The target is Superkiller, or possibly one domain of it. Its binding site spans strands and loops, mixing aromatic side chains with charged ones.

Target sequence: MSKQYLTAHTIDNAHESAIYALGVTAEYTLTGSGSSAIKLHSTRDPTHPLLHTFDDAHKLGCHHIAVSKTGKRAVSAGFDGRMKIWDLENLEPNQEITSASKDGKTWPISLSADGSRCITGSHNGRVKVWDLDKTPVLQLREYETKNVFAMCVDLSSDGKLAASGHENGGVYIFNNETGRMAHSITGLIKPVRAVAFSPASKLLAVGGDFQVIAIYDVRSGEQVFNLVGHTSWVFSISWSETGHFLATSAFDGKTKVWSIESRSCVTTLGESGKPVFQVSFLPKLGSGEDLVTVGSSITYYREASGAQNG

Starting 73-residue minibinder: MDKKELEAAIEEFEEALRRYKEEHPEDSDEVDDLMEILNIMRRVFKPDNPEDVEIFAEFLEILKKEFDKMEEQ

All structures here are predicted, and every binding outcome is computed from them rather than measured. Mutations are always in the binder.

## Variant 1: E36D

Q: E36, in helix 2, forms a salt bridge with target K105 and a hydrogen bond to target H123. If E36D were adopted, would it be worth keeping?

A: No, predicted binding declines. D36 still touches target K105 but loses both polar interactions, probably because aspartate is one carbon shorter.

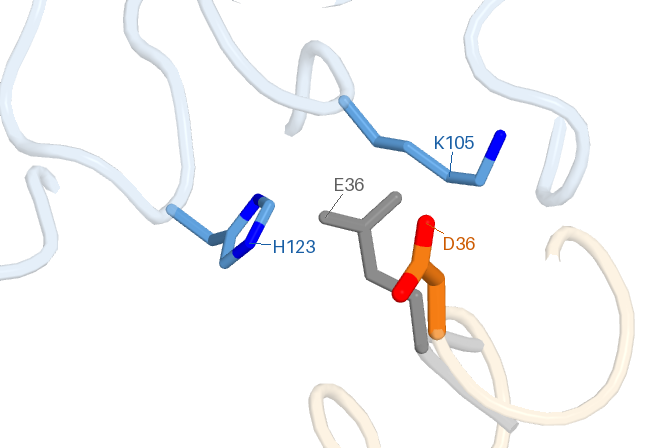
E36D beside target K105 and H123, with the old side chain gray, the new one orange and target residues blue. Only one of the repeated predictions is pictured each time, with dashes for its possible hydrogen bonds; the text goes by what most predictions agree on, which may be fewer bonds.

## Variant 2: N49L

Q: N49, in the loop between helices 2 and 3, rests against target F251. What does N49L do to affinity?

A: It raises predicted affinity, and this variant becomes the current lead. L49 meets the same ring, which plausibly prefers a hydrocarbon neighbor to a polar amide.

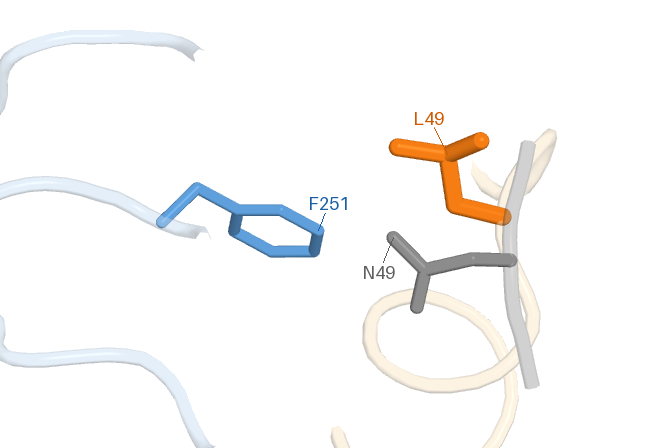
N49L beside target F251.

## Variant 3: F45W, D52T, I55L

Q: F45 in helix 2 contacts target Y20 and F277. In helix 3, D52 meets target F251, and I55 meets target Y20, P275 and F277. Is F45W/D52T/I55L affinity-enhancing, affinity-reducing or neutral?

A: Affinity-enhancing, as modelled, so all three carry forward. W45 touches target Y20, T52 target F251, and L55 target F277. Removing a charge beside an aromatic ring may help, but no mutation can be credited individually.

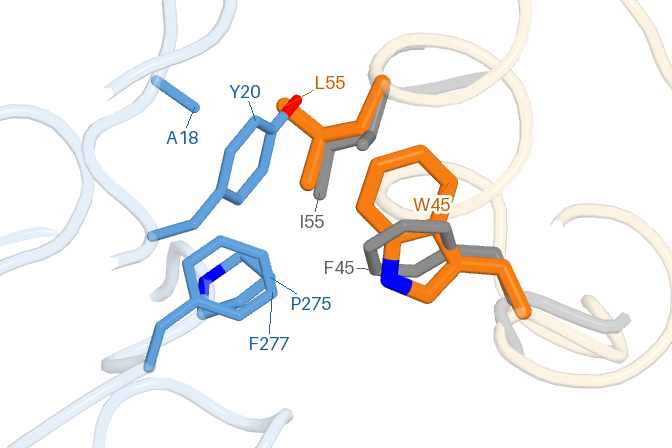
I55L and F45W near target Y20, P275 and F277.

## Variant 4: R43N, V44F, E66Q

Q: In helix 2, R43 touches target F149 and pairs with target E167, while V44 contacts target W107 and F149, with a backbone hydrogen bond to target R193. E66, in helix 3, pairs with target K59 and touches target L60. Is R43N/V44F/E66Q harmful or helpful?

A: Harmful, the prediction suggests. F44 keeps valine's contacts and adds target M151, but N43 only grazes the surface and Q66 retains just target L60. Losing both salt bridges may contribute, as may phenylalanine's bulk.

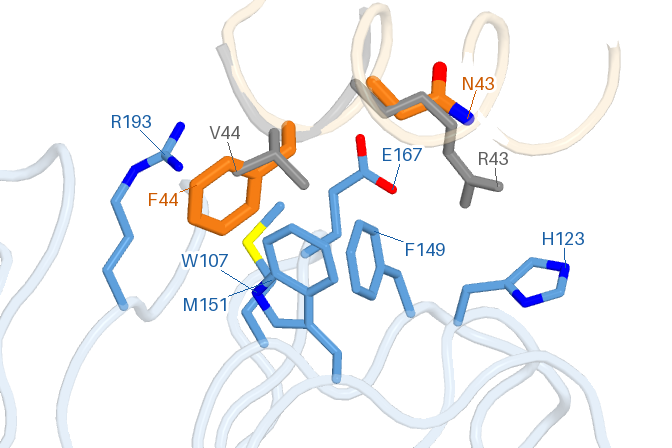
V44F and R43N near target W107, F149, M151, E167 and R193.

## Variant 5: I62Y

Q: I62, in helix 3, lies against target G34 and L60. Does the I62Y variant bind more tightly or more loosely than the current lead?

A: More loosely, by prediction. Y62 keeps target G34 but loses L60, suggesting that the rigid ring fits poorly against that leucine.

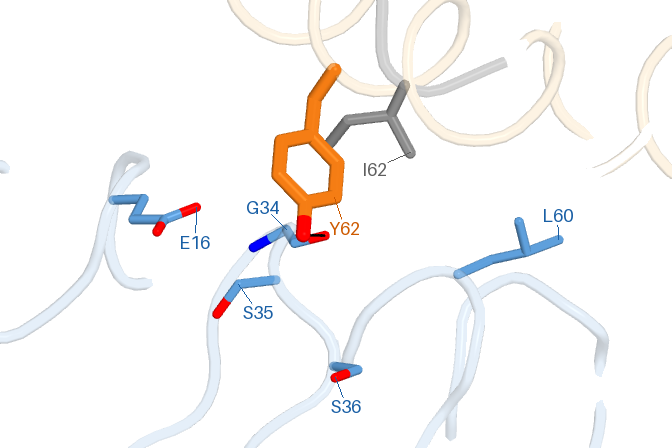
I62Y near target G34 and L60.

## Variant 6: R43M

Q: R43 leans on target F149 and forms a salt bridge with target E167. Would R43M be worth keeping?

A: Not especially; computed binding barely changes, and R43 stays. M43 retains target F149 without the salt bridge, so nonpolar contact may be enough here.

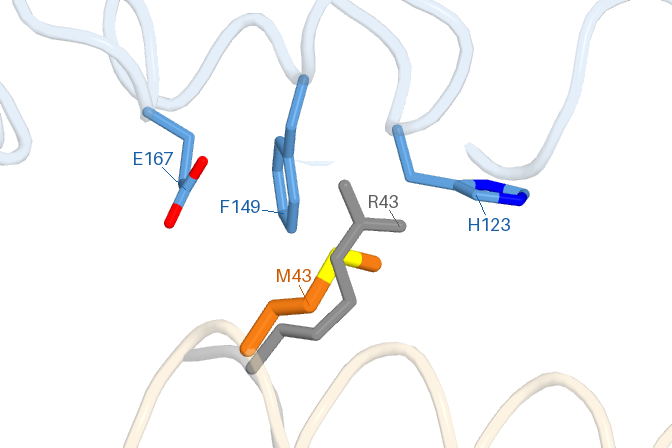
R43M near target F149 and E167.

## Variant 7: I40T

Q: I40, in helix 2, nestles among target K105, H123 and F149. What does I40T do to affinity?

A: It lowers modelled affinity. T40 touches only target W107, and contacts shift along both interface helices. Threonine is probably too small and polar to replace isoleucine here.

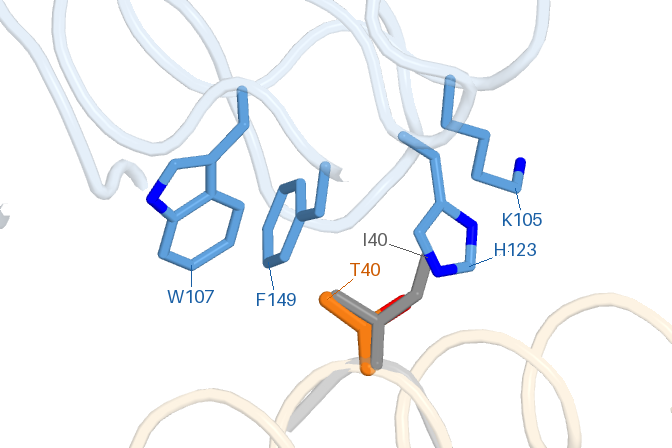
I40T among target K105, W107, H123 and F149.

## Variant 8: M41Y, I62Y

Q: M41, in helix 2, contacts target F79 and W107, while I62 contacts target G34 and L60. Is M41Y/I62Y affinity-enhancing, affinity-reducing or neutral?

A: Strongly affinity-reducing in the prediction. Y41 keeps only target F79, and Y62 meets target S17 and G34. The decline exceeds that of I62Y alone, suggesting that a bulky ring at 41 adds to the cost.

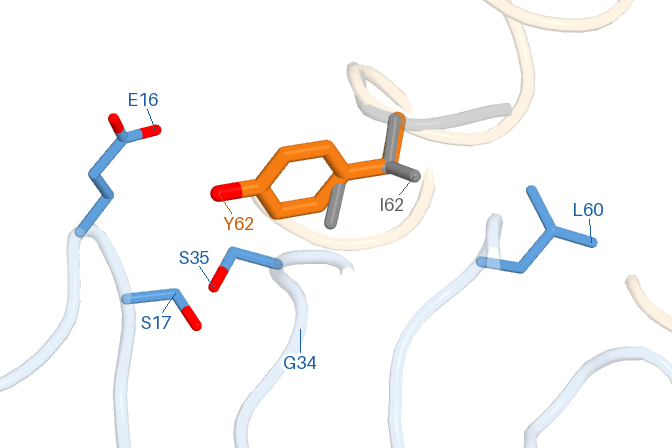
I62Y near target S17, G34 and L60.

## Variant 9: M41K, L55H

Q: M41 sits against target F79 and W107, and L55 against target F277. Is M41K/L55H harmful or helpful?

A: Very harmful to predicted binding. K41 merely brushes target Y20 and F79, while H55 contacts target P275 and F277. Polar replacements likely suit these aromatic patches poorly, though their effects cannot be separated.

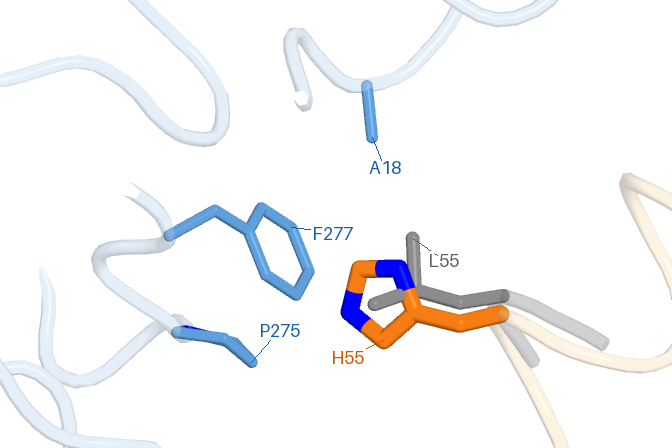
L55H near target P275 and F277.

## Variant 10: V44M, L55D, E66I

Q: V44 contacts target W107, F149 and R193; L55 touches target F277; and E66 meets target K59 and L60. Does V44M/L55D/E66I bind more tightly or more loosely than the current lead?

A: Far more loosely, as computed. M44 adds target M151, D55 leaves target F277 for F251 and P275, and I66 loses the salt bridge to target K59. That loss and a carboxylate in nonpolar surroundings are both plausible causes.

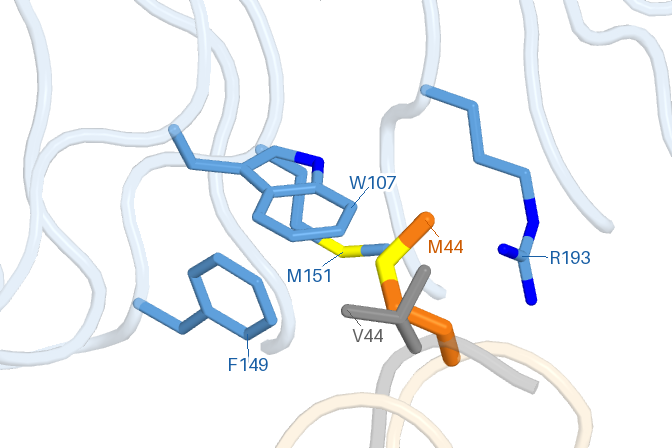
V44M near target W107, F149, M151 and R193.

## Variant 11: L49M, E51D

Q: L49 in the loop and E51 in helix 3 both touch target F251. Would L49M/E51D be worth keeping?

A: Not especially; predicted binding is similar, and neither is kept. D51 still meets target F251, while M49 has no lasting contact. The contacts do not explain why that loss costs so little.

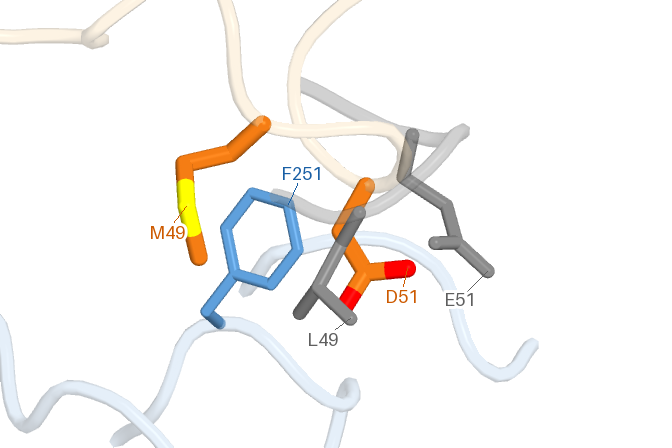
E51D and L49M beside target F251, with the old binder laid onto the new pose.

## Variant 12: I37F, L63M

Q: I37 in helix 2 touches target K105, and L63 in helix 3 touches target L60. What does I37F/L63M do to affinity?

A: It leaves expected affinity about unchanged, so the current lead stands. F37 adds target F79, G81 and W107, but M63 disengages and binder E36 loses its salt bridge. Gains and losses may cancel.

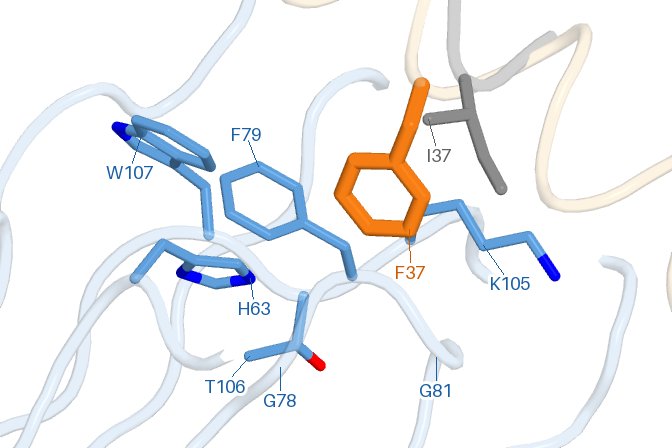
I37F near target F79, G81, K105 and W107.

## Variant 13: Y20F, M41V

Q: The binder's own Y20, in helix 1, makes no stable target contact, while M41 touches target F79 and W107. Is Y20F/M41V affinity-enhancing, affinity-reducing or neutral?

A: Affinity-enhancing by prediction, and both join the current lead. F20 stays off the interface, and V41 keeps only target F79. Binder I37 gains target F79 and binder I40 gains target W107, so compact valine may let its neighbors settle closer. An indirect effect of F20 remains possible.

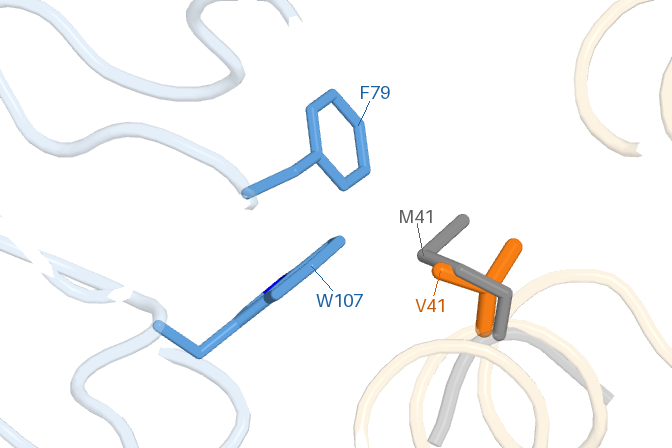
M41V beside target F79 and W107.

## Variant 14: D33S, E58A, E66K

Q: D33 in helix 2 pairs with target K105. In helix 3, E58 touches target S17 and hydrogen-bonds to target A18's backbone, while E66 pairs with target K59. Is D33S/E58A/E66K harmful or helpful?

A: Harmful, as modelled. S33 scarcely reaches the target, and A58 loses contact. K66 still touches target L60 but trades its salt bridge for a hydrogen bond to target K59's backbone. Together, the acids probably supply useful polar pairing.

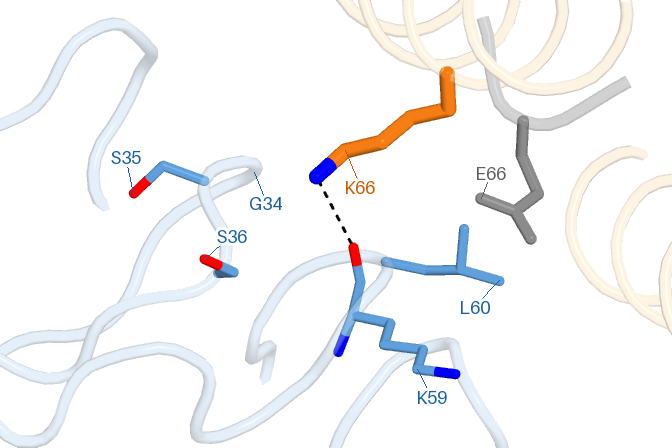
E66K near target K59 and L60.

## Variant 15: L49V, F59Q, I62R

Q: L49 now rests on target W233. In helix 3, F59 meets target F79, and I62 meets target G34 and L60. Does L49V/F59Q/I62R bind more tightly or more loosely than the current lead?

A: Neither; it is predicted to bind about as well and is not adopted. All three positions keep their partners. Q59 adds a hydrogen bond to target L60's backbone, and R62 bonds to target S17 and G34's backbone. These bonds may only repay the cost of stripping water from polar groups.

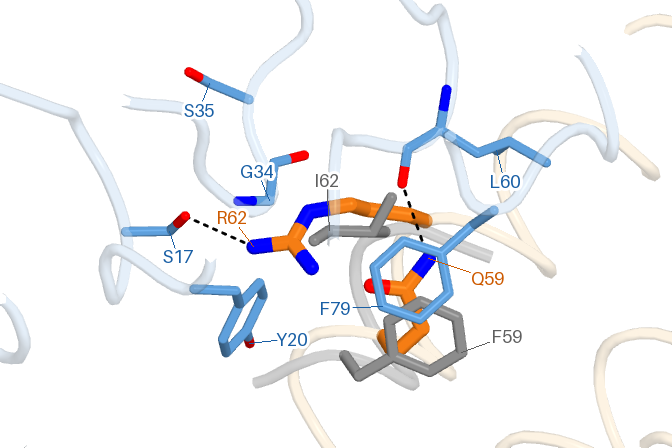
I62R and F59Q near target S17, G34, L60 and F79.

## Variant 16: K4E, I62T

Q: K4, in helix 1, has no regular target partner, while I62 touches target G34 and L60. Would K4E/I62T be worth keeping?

A: Not especially; computed binding hardly moves, and neither is kept. E4 remains off the interface, and T62 retains target L60, perhaps the more important partner.

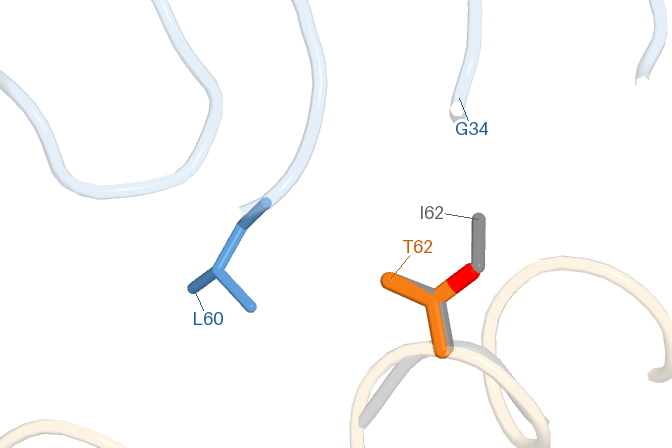
I62T beside target G34 and L60.

## What the target wants

The best design carries Y20F, M41V, F45W, N49L, D52T and I55L. It is predicted to bind far better than the start, with a confidently modelled interface.

Final sequence: MDKKELEAAIEEFEEALRRFKEEHPEDSDEVDDLMEILNIVRRVWKPDLPETVELFAEFLEILKKEFDKMEEQ

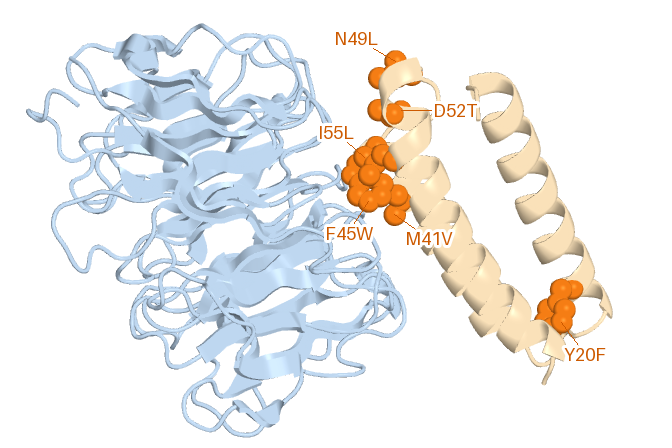
The final complex, with the target pale blue, the binder pale orange and changed side chains as orange spheres.

The predictions favor a nonpolar binder face over the target's aromatic residues. Binder I37, I40, V41, V44 and F59 cover target F79, W107 and F149. Binder W45 and L55 cover target Y20 and F277, while uncharged L49 and T52 cover target W233 and F251.

Around that face, they favor acids: binder D33 and the long E36 against target K105, E66 against target K59, and E58 by target S17 and A18. Of these, only E36 is tested alone. Binder position 43 accepts arginine or methionine, and 62 tolerates replacements that still reach target L60.

The predictions disfavor shortening E36, threonine at 40 and tyrosine at 62. Combined mutations also warn against tyrosine or lysine at 41 and histidine or aspartate at 55. Extra contacts alone do not ensure better predicted binding.